# Heavy-chain and light-chain substitutions in an antibody Fv against a FeoA family protein

The target was a bacterial FeoA family protein: MNVTDLKPNQKAIIKHIGDLGDLSHRLVELGITCGEIIKLVRVAPLGNPLEVKVHDERIVMRKEDAKKIEVEEL

The starting Fv, numbered sequentially along each chain, was: VH: QVQLVQSGAEVKKPGASVKVSCKGSGYESWRNDIHWVRQAPGQRLEWIGEIFPYTGTPKYNQKFKGRVTLTVDISASTAYMELSSLRSEDTAVYYCARDSDEGPIGIWGQGTLVTVSS VL: DVVMTQSPLSLPVTPGEPASISCRSSQSLVNRYGFKYLNWYLQKPGQSPQLLIYNASNRASGVPDRFSGSGSGTDFTLKISRVEAEDVGVYYCMQELQSPYTFGQGTKVEIK

Modelled complex:
Amino acid sequence: MNVTDLKPNQKAIIKHIGDLGDLSHRLVELGITCGEIIKLVRVAPLGNPLEVKVHDERIVMRKEDAKKIEVEEL
Amino acid sequence: QVQLVQSGAEVKKPGASVKVSCKGSGYESWRNDIHWVRQAPGQRLEWIGEIFPYTGTPKYNQKFKGRVTLTVDISASTAYMELSSLRSEDTAVYYCARDSDEGPIGIWGQGTLVTVSS
Amino acid sequence: DVVMTQSPLSLPVTPGEPASISCRSSQSLVNRYGFKYLNWYLQKPGQSPQLLIYNASNRASGVPDRFSGSGSGTDFTLKISRVEAEDVGVYYCMQELQSPYTFGQGTKVEIK
């Protein structure tokens, strides 16, 4: 399952982060890696973009990028 | 359907501690943050803190400066809030509440009245 | 902390009339993508709070469409198009932009 499969406000464990281009570098700089807890905070009315939270960092990403973040349900 | 059921009313003296329980029904409750909010008589709602049940990791409103402790017993589906060094101004209804897929802090317990008097 | 200020604090209404409640924050509750970190709660007499509106304008499940939320930046409004007897209680806005989450003073709506 990936981030887009989460319900709003649901938390899960990051299992794998695919190639997100420039976003990958930003996530690494913020210390966001496999094993961290990710929360789906909200989704824009049209389904794109999504806001996630890891630690206290809020990150807005496109749906296509969120699909590349594999998660495990808790 | 998820429901939060809290422990009964308590009467305490200044300087004592109180521990309020919040039992969740439905096994999805541990995947969302649990919040604690209080309301003193005639006053606004006040956020005390939150805890993520799976990790047991709490986050506190600094106003309570180490007087509050949030814990969870996942096997019992129960969250706890303990408030120490009670004062008369701590007299309030204490609520537990849970994030939901329909919005933040969307599912509330029935409240627990804590009265602090000599 | 983000300070939340509601007006009016007391709002007597006649059934069938509209009602409007203002909420102002000490800093913007809107990010650059347009996400709004403002929620509304209703606490009916003798009950726990219940979520009415999240993200400034989204009605929670089961909330009648006579309730609507609007606003951006630091200024937000809750409107009830036709007040009914069951709408009495205290309305609170709440910001979820940053910890600690903070509530307005409340607006008591009652039938006159």
């Amino acid at each position: 399952m990936n981030v887009t499969d989460l319900k709003p406000n649901q938390k899960a464990i990051i299992k794998h982060i695919g190639d997100l281009g420039d976003l990958s570098h930003r996530l690494v700089e913020l210390g966001i890696t496999c094993g961290e807890i990710i929360k789906l905070v909200r989704v824009a009315p049209l389904g794109n973009p999504l806001e996630v939270k890891v630690h206290d960092e809020r990150i807005v990403m496109r749906k296509e990028d969120a699909k590349k973040i594999e998660v495990e349900e808790l | 359907q998820v429901q939060l059921v809290q422990s009964g009313a308590e009467v305490k003296k200044p300087g004592a501690s109180v521990k309020v329980s919040c039992k969740g029904s439905g096994y999805e409750s541990w995947r969302n943050d649990i919040h604690w909010v209080r309301q003193a008589p005639g006053q606004r709602l006040e956020w005390i803190g939150e805890i993520f049940p799976y990790t047991g990791t709490p986050k506190y409103n600094q106003k309570f400066k180490g007087r509050v402790t949030l814990t969870v017993d996942i096997s019992a589906s129960t969250a706890y809030m303990e408030l120490s060094s009670l004062r008369s101004e701590d007299t309030a209804v204490y609520y537990c509440a849970r994030d939901s897929d329909e919005g933040p802090i969307g599912i509330w317990g029935q409240g627990t009245l804590v009265t602090v008097s000599s | 902390d983000v300070v939340m200020t509601q007006s009016p604090l007391s709002l007597p209404v006649t059934p069938g009339e509209p009602a409007s409640i203002s909420c102002r924050s000490s800093q913007s509750l809107v990010n650059r993508y347009g996400f709004k970190y403002l929620n509304w709660y209703l606490q009916k007499p003798g009950q726990s709070p219940q979520l009415l509106i999240y993200n400034a304008s989204n009605r929670a499940s089961g909330v009648p469409d006579r309730f609507s939320g609007s606003g951006s930046g630091t200024d937000f409004t809750l409107k009830i198009s036709r007040v009914e007897a069951e709408d009495v209680g205290v309305y609170y806005c709440m910001q979820e932009l940053q910890s600690p989450y903070t509530f307005g003073q409340g607006t008591k709506v009652e039938i006159k």

All structures and binding outcomes here were computed, and none was measured.

## Heavy-chain D99L and light-chain F35Y

The first variant combined heavy-chain D99L with light-chain F35Y, and predicted affinity fell sharply. In the starting design, D99 formed a salt bridge with target K39 and touched N9, while F35 lay against target R42, A44, E51 and V60. Leucine cannot pair with a lysine, and an added hydroxyl may have crowded the ring's site, but the variant could not be placed reliably enough to check either idea. The starting design remained the parent.

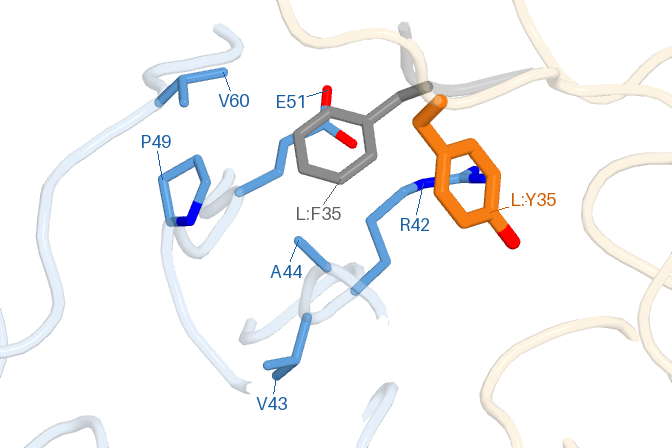
Light-chain F35Y is overlaid on the parent's pose near target R42, A44, E51 and V60, with the old side chain gray, the new one orange and the target blue. Each close-up shows one of several predicted models, with close polar atoms joined by dashes; only those that persist from model to model count as bonds in the text.

## Heavy-chain N32Y and D33S

Scoring heavy-chain N32Y with D33S suggested much poorer binding, and both were dropped. N32 had hydrogen-bonded to the backbone of target N9, and D33 had bridged target K11 and K39. Again, no trustworthy complex emerged. Removing an acid from between two lysines could have been costly, as could the bulk of tyrosine.

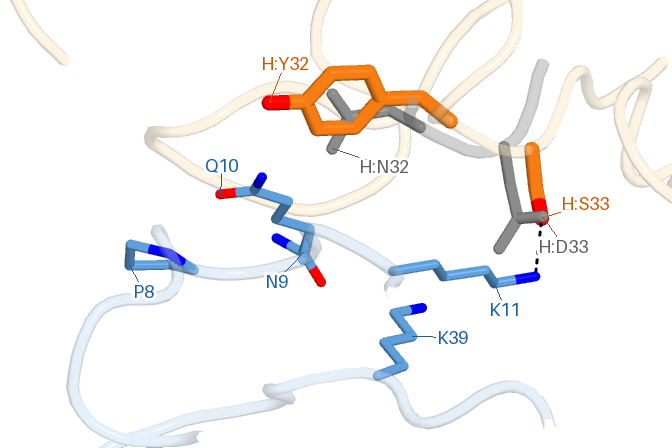
Heavy-chain N32Y and D33S are shown with target N9, K11 and K39.

## Light-chain S99E

In the model, light-chain S99E appeared to leave the Fv better at binding, and this variant became the parent. Serine had made no consistent contact, whereas glutamate sat near target D56, a pairing that should repel. Target K53 was also nearby and may have compensated, and light-chain F35 gained contact with target P49. The contacts gave no firm explanation.

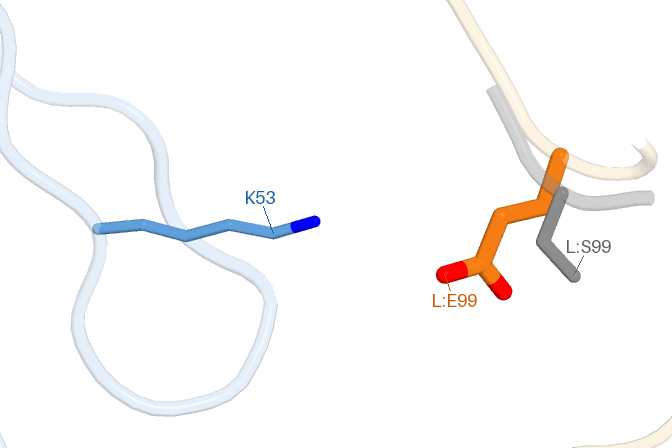
Light-chain S99E is shown with target K53.

## Light-chain R32L

Next came light-chain R32L, and predicted affinity stayed about the same. Neither side chain at this CDR-L1 position engaged the target steadily. Heavy-chain D33 settled against target K11, and the backbone of heavy-chain G103 hydrogen-bonded to target N9, without evident benefit. The parent was kept.

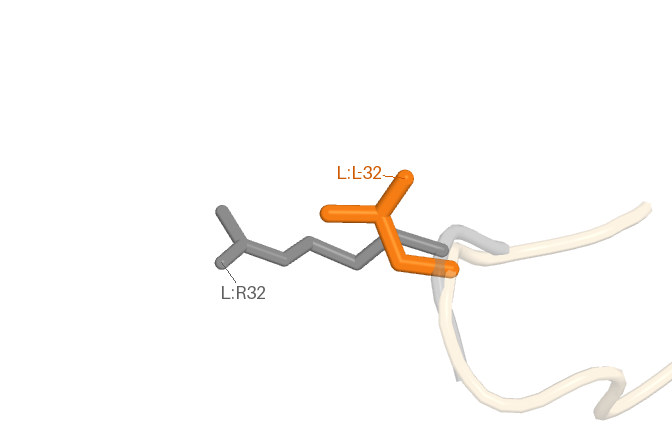
Light-chain R32L is shown with no target residue close enough to draw.

## Heavy-chain R31Y and light-chain F35H

Modelling heavy-chain R31Y with light-chain F35H suggested far poorer binding, so neither was retained. Tyrosine traded the arginine's hydrogen bond to the target L74 backbone for contact with Q10 and a backbone bond with K11. Histidine kept only target R42 from the broad patch that phenylalanine had covered, and light-chain K36 lost its backbone bond to that arginine. A smaller, polar ring probably suited this partly hydrophobic surface poorly, although the heavy-chain substitution may also have hurt.

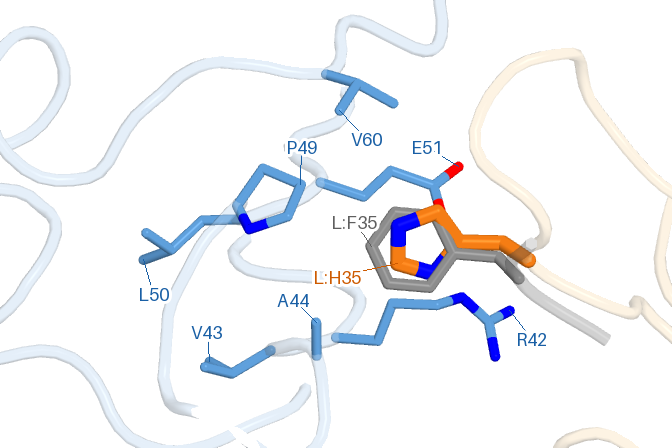
Light-chain F35H is shown among target R42, A44, P49, E51 and V60.

## Light-chain E96Q

Light-chain E96Q appeared to leave modelled binding no better or worse, and the parent stood. Glutamine lost the salt bridge to target R42 but preserved the backbone hydrogen bond to R58. Light-chain F35 also slipped off target P49. The charge at position 96 therefore seemed dispensable in this background.

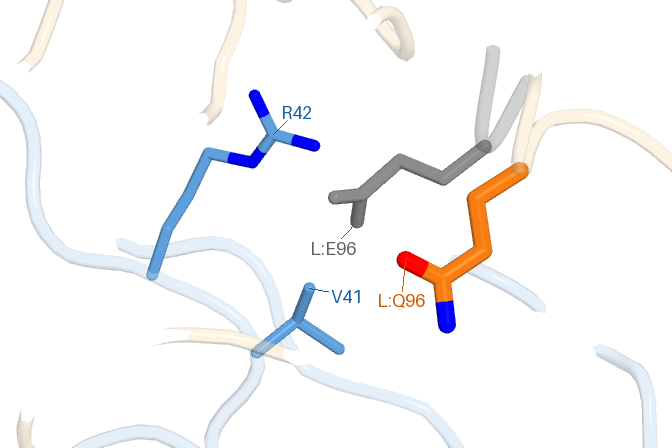
Light-chain E96Q is shown beside target V41 and R42.

## Light-chain F35L and Y37W

With light-chain F35L and Y37W, predicted affinity worsened greatly, and the pair was discarded. Leucine still met target R42, A44 and E51 but no longer reached P49 or V60. Tryptophan added target V41 but lacked the tyrosine's hydrogen bond to E51, and the backbone bond from light-chain K36 to target R42 disappeared. This stretch of CDR-L1 seemed to need a particular shape as well as hydrophobicity.

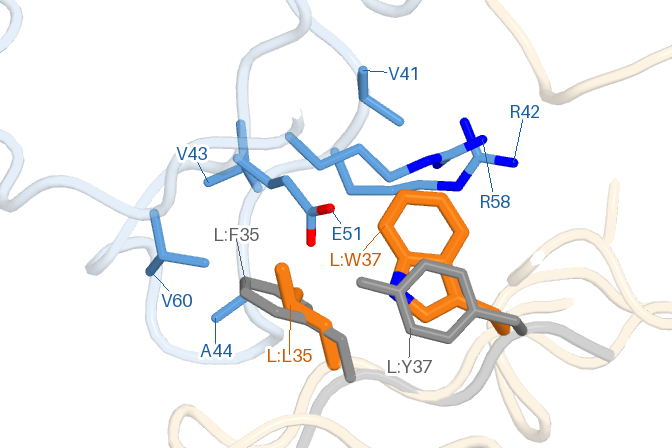
Light-chain F35L and Y37W are shown with target V41, R42, A44, E51, R58 and V60.

## Light-chain R32L and E96D

Scoring light-chain R32L with E96D suggested better binding, and both passed into the new parent. Aspartate preserved the glutamate's salt bridge to target R42 and backbone bond to R58, while leucine made no lasting contact. The new heavy-chain contacts, D33 with target K11 and G103 with target N9, had also appeared with R32L alone. Because that variant had been neutral, the gain pointed to the shorter acid or to the combination, though the contacts did not show why.

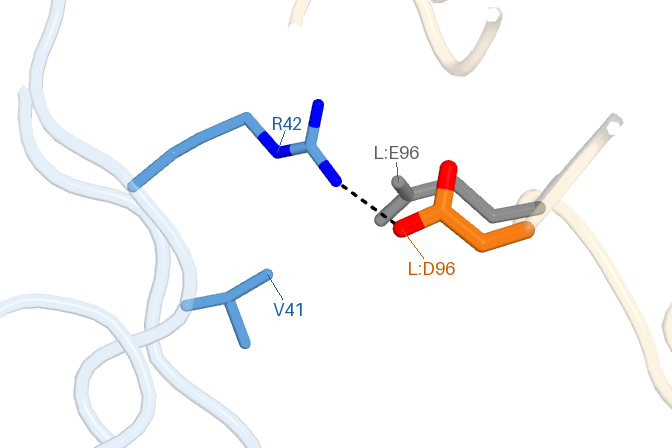
Light-chain E96D is shown beside target V41 and R42.

## Heavy-chain F52L

In the model, heavy-chain F52L left the Fv much worse at binding, so phenylalanine stayed. Its ring in CDR-H2 had rested against target K11, I37 and L74, and leucine failed to reach I37. Heavy-chain R31 and N32 also lost their hydrogen bonds to the target backbone at K11 and N9. The broad ring probably both covered a hydrophobic patch and helped seat the neighbouring loop.

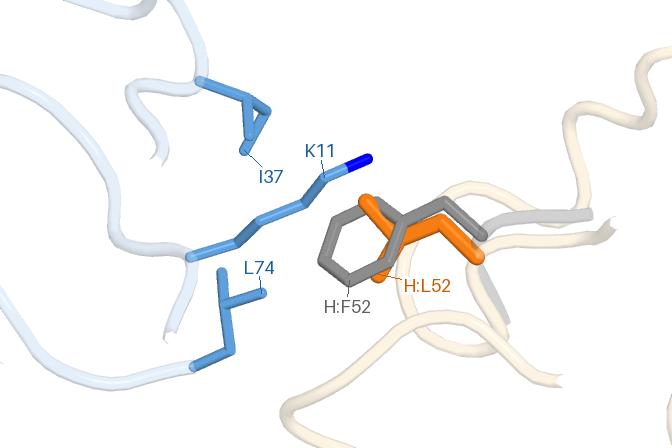
Heavy-chain F52L is shown against target K11, I37 and L74.

## Heavy-chain S100D and light-chain Y33V

Heavy-chain S100D was paired with light-chain Y33V. Predicted affinity worsened, and the parent was unchanged. Aspartate kept the backbone bond to target N9, and valine, like tyrosine, touched target V60. However, light-chain F35 shifted from target V60 toward V43 and L50, and heavy-chain D33 fitted less closely against target K11. The smaller valine may have let CDR-L1 rearrange, but a cost from the added charge could not be excluded.

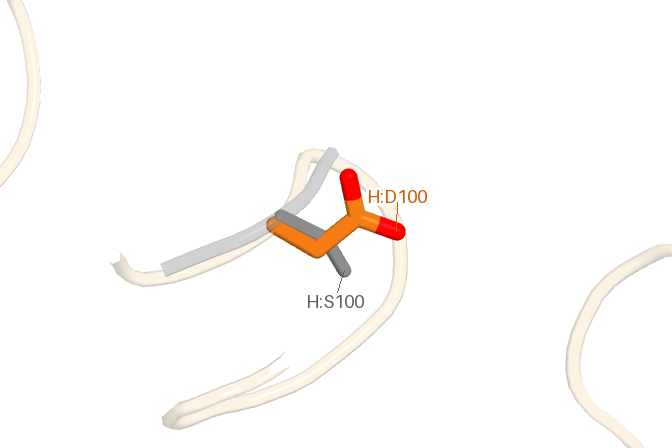
Heavy-chain S100D is shown with no target residue within drawing range.

## Heavy-chain R31D and light-chain Y37F

Modelling heavy-chain R31D with light-chain Y37F suggested much weaker binding, and both were set aside. Aspartate hydrogen-bonded to target Q10 and touched L74 but gave up the salt bridge to E73. Phenylalanine retained target R42 while losing E51 and R58, and light-chain N31 bonded to E51 instead. Neighbouring contacts with target N9, K11 and V60 were also lost. Either the charge reversal or the missing hydroxyl could have been responsible.

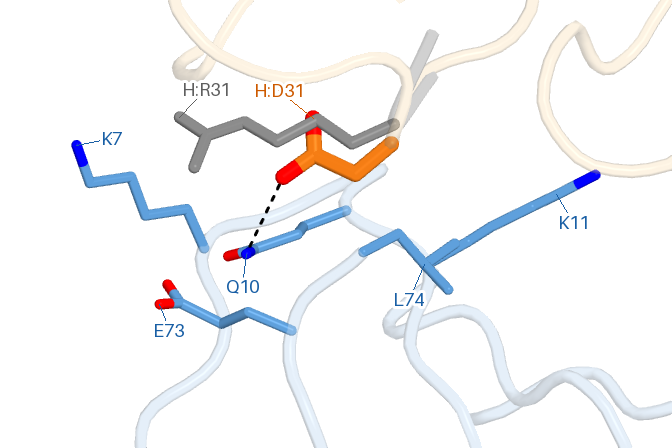
Heavy-chain R31D is shown with target Q10, K11, E73 and L74.

## Heavy-chain R31A and light-chain Y37R

Heavy-chain R31A with light-chain Y37R appeared to leave computed binding far worse, and neither went forward. Alanine kept the backbone bond to target K11 and touched L74 but could not pair with E73. The new arginine formed a salt bridge with target E51, yet sat near the positive R58 and lacked the ring's packing. A cation between target R42 and R58 was plausibly unfavorable, although its effect was not isolated.

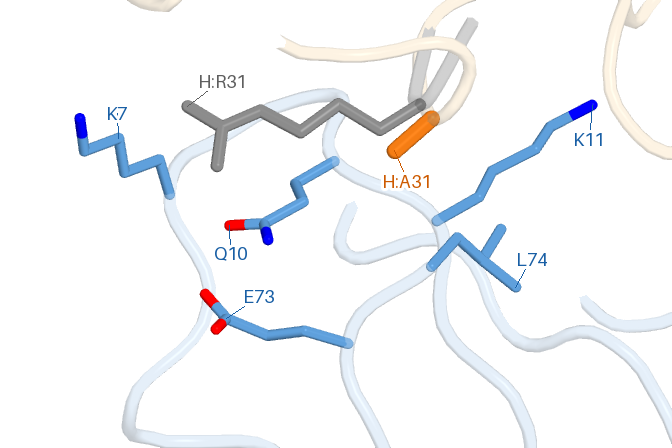
Heavy-chain R31A is shown with target Q10, K11, E73 and L74.

## Heavy-chain F52D and light-chain Y33F

The next variant carried heavy-chain F52D and light-chain Y33F. Predicted affinity declined, so the parent was retained. Aspartate made a salt bridge with target K11 but abandoned I37 and L74, while light-chain F33 still lay on target V60. Lost hydrophobic contact was a likely cost. The ion pair may explain why the decline was milder than with F52L, though the second substitution clouded that comparison.

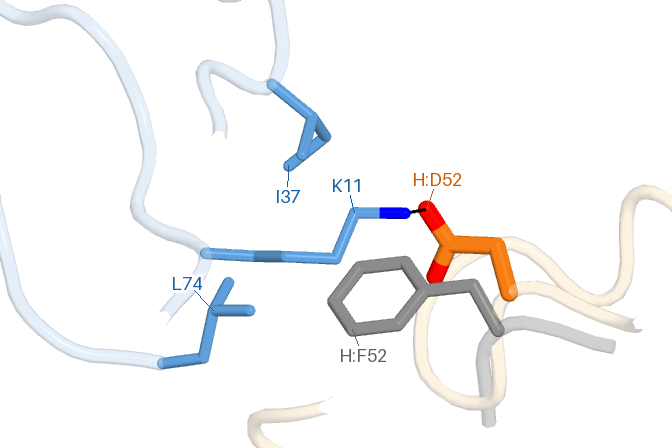
Heavy-chain F52D is shown against target K11, I37 and L74.

## Heavy-chain W30I and D101V

Scoring heavy-chain W30I with D101V suggested poorer binding, and the pair was dropped. Tryptophan had only grazed target L74, and isoleucine found no stable partner. Valine stayed against target K7 without the aspartate's salt bridge, and heavy-chain D33 eased away from target K11. Losing the ion pair, the large ring or both may have mattered.

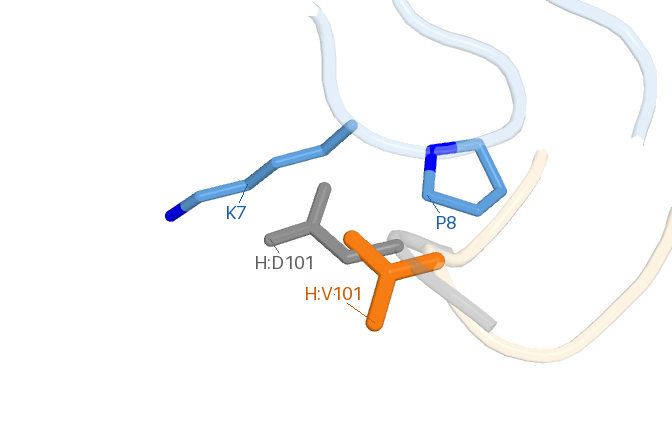
Heavy-chain D101V is shown beside target K7 and P8.

## Heavy-chain S29F and light-chain D96E

In the model, heavy-chain S29F with light-chain D96E appeared to improve binding, and this variant became the parent. Position 96 returned to glutamate with the same bonds to target R42 and R58. Neither serine nor phenylalanine at position 29 held a target contact, but adjacent heavy-chain W30 now lay against target L74 and hydrogen-bonded to its backbone. Meanwhile, heavy-chain R31, N32 and D33 gave up some contact with target K11 and N9. Phenylalanine may have repositioned CDR-H1, but it was never tested alone.

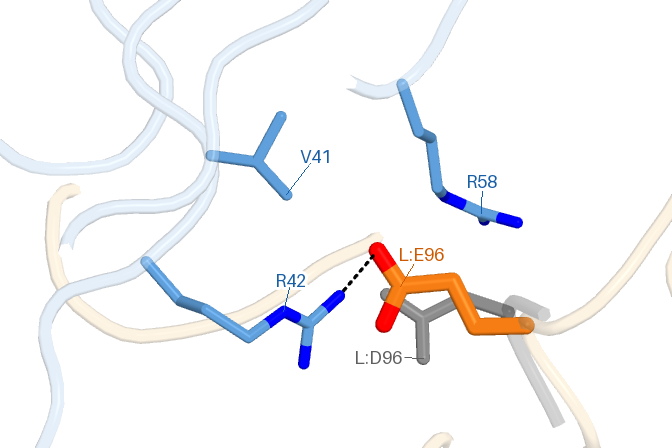
Light-chain D96E is shown with target V41, R42 and R58.

## Heavy-chain N32D

With heavy-chain N32D, predicted affinity dropped steeply, and asparagine was kept. Both side chains only brushed target N9, while light-chain Y37 lost contact with target R58. These small changes did not explain so large an effect. Another acid beside heavy-chain D33 may have disturbed the loop or been costly to remove from water.

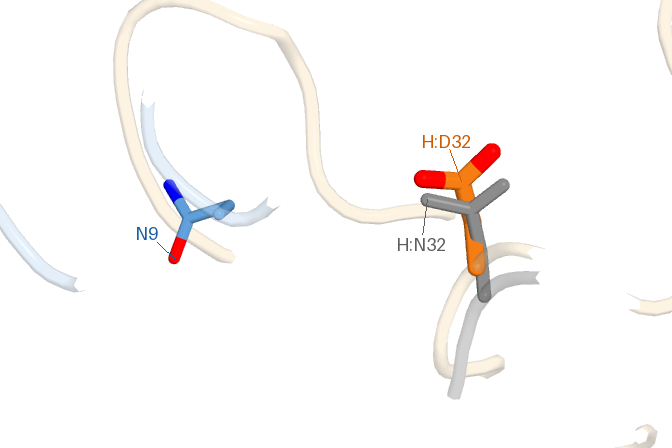
Heavy-chain N32D is shown beside target N9.

## The resulting design and what the target favored

The best design carried heavy-chain S29F and light-chain R32L and S99E. It had a confidently modelled interface and was predicted to bind far better than the start.

Its sequence was: VH: QVQLVQSGAEVKKPGASVKVSCKGSGYEFWRNDIHWVRQAPGQRLEWIGEIFPYTGTPKYNQKFKGRVTLTVDISASTAYMELSSLRSEDTAVYYCARDSDEGPIGIWGQGTLVTVSS VL: DVVMTQSPLSLPVTPGEPASISCRSSQSLVNLYGFKYLNWYLQKPGQSPQLLIYNASNRASGVPDRFSGSGSGTDFTLKISRVEAEDVGVYYCMQELQEPYTFGQGTKVEIK

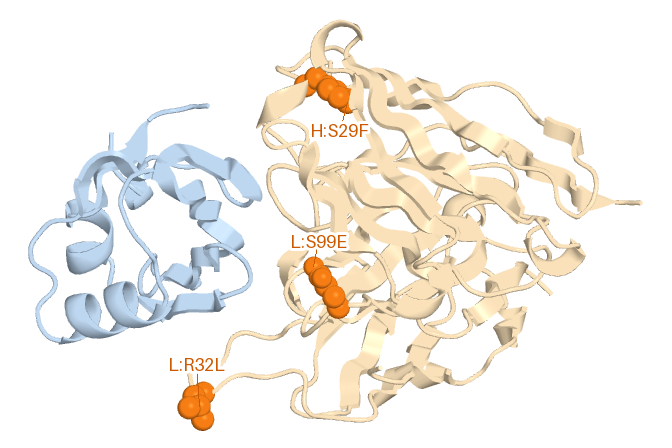
The final complex is shown with the target pale blue, the binder pale orange and side chains that differ from the start as orange spheres.

On the heavy chain, the predictions favored aromatic F52 over target K11, I37 and L74, and neutral N32 over an acid. Single substitutions supported both preferences. Evidence from pairs also favored complementary charges: R31 for target E73, D33 for target K11 and K39, D99 for target K39, and possibly D101 near target K7. Heavy-chain W30 and the untested Y54 added aromatic contact around target L74.

On the light chain, the predictions favored F35 across the target patch of R42, A44, P49, E51 and V60, and Y37 with its ring against target R42 and R58 and its hydroxyl at E51. Both were only ever changed in pairs. Glutamate was preferred to serine at position 99, while position 32 accepted arginine or leucine. Position 96 tolerated either acid or glutamine, all of which kept the backbone bond to target R58.

The changes to avoid were those that shrank or reshaped the central aromatic residues or removed acids facing target lysines. Neither variant that exchanged a ring for a new salt bridge matched its parent's predicted binding.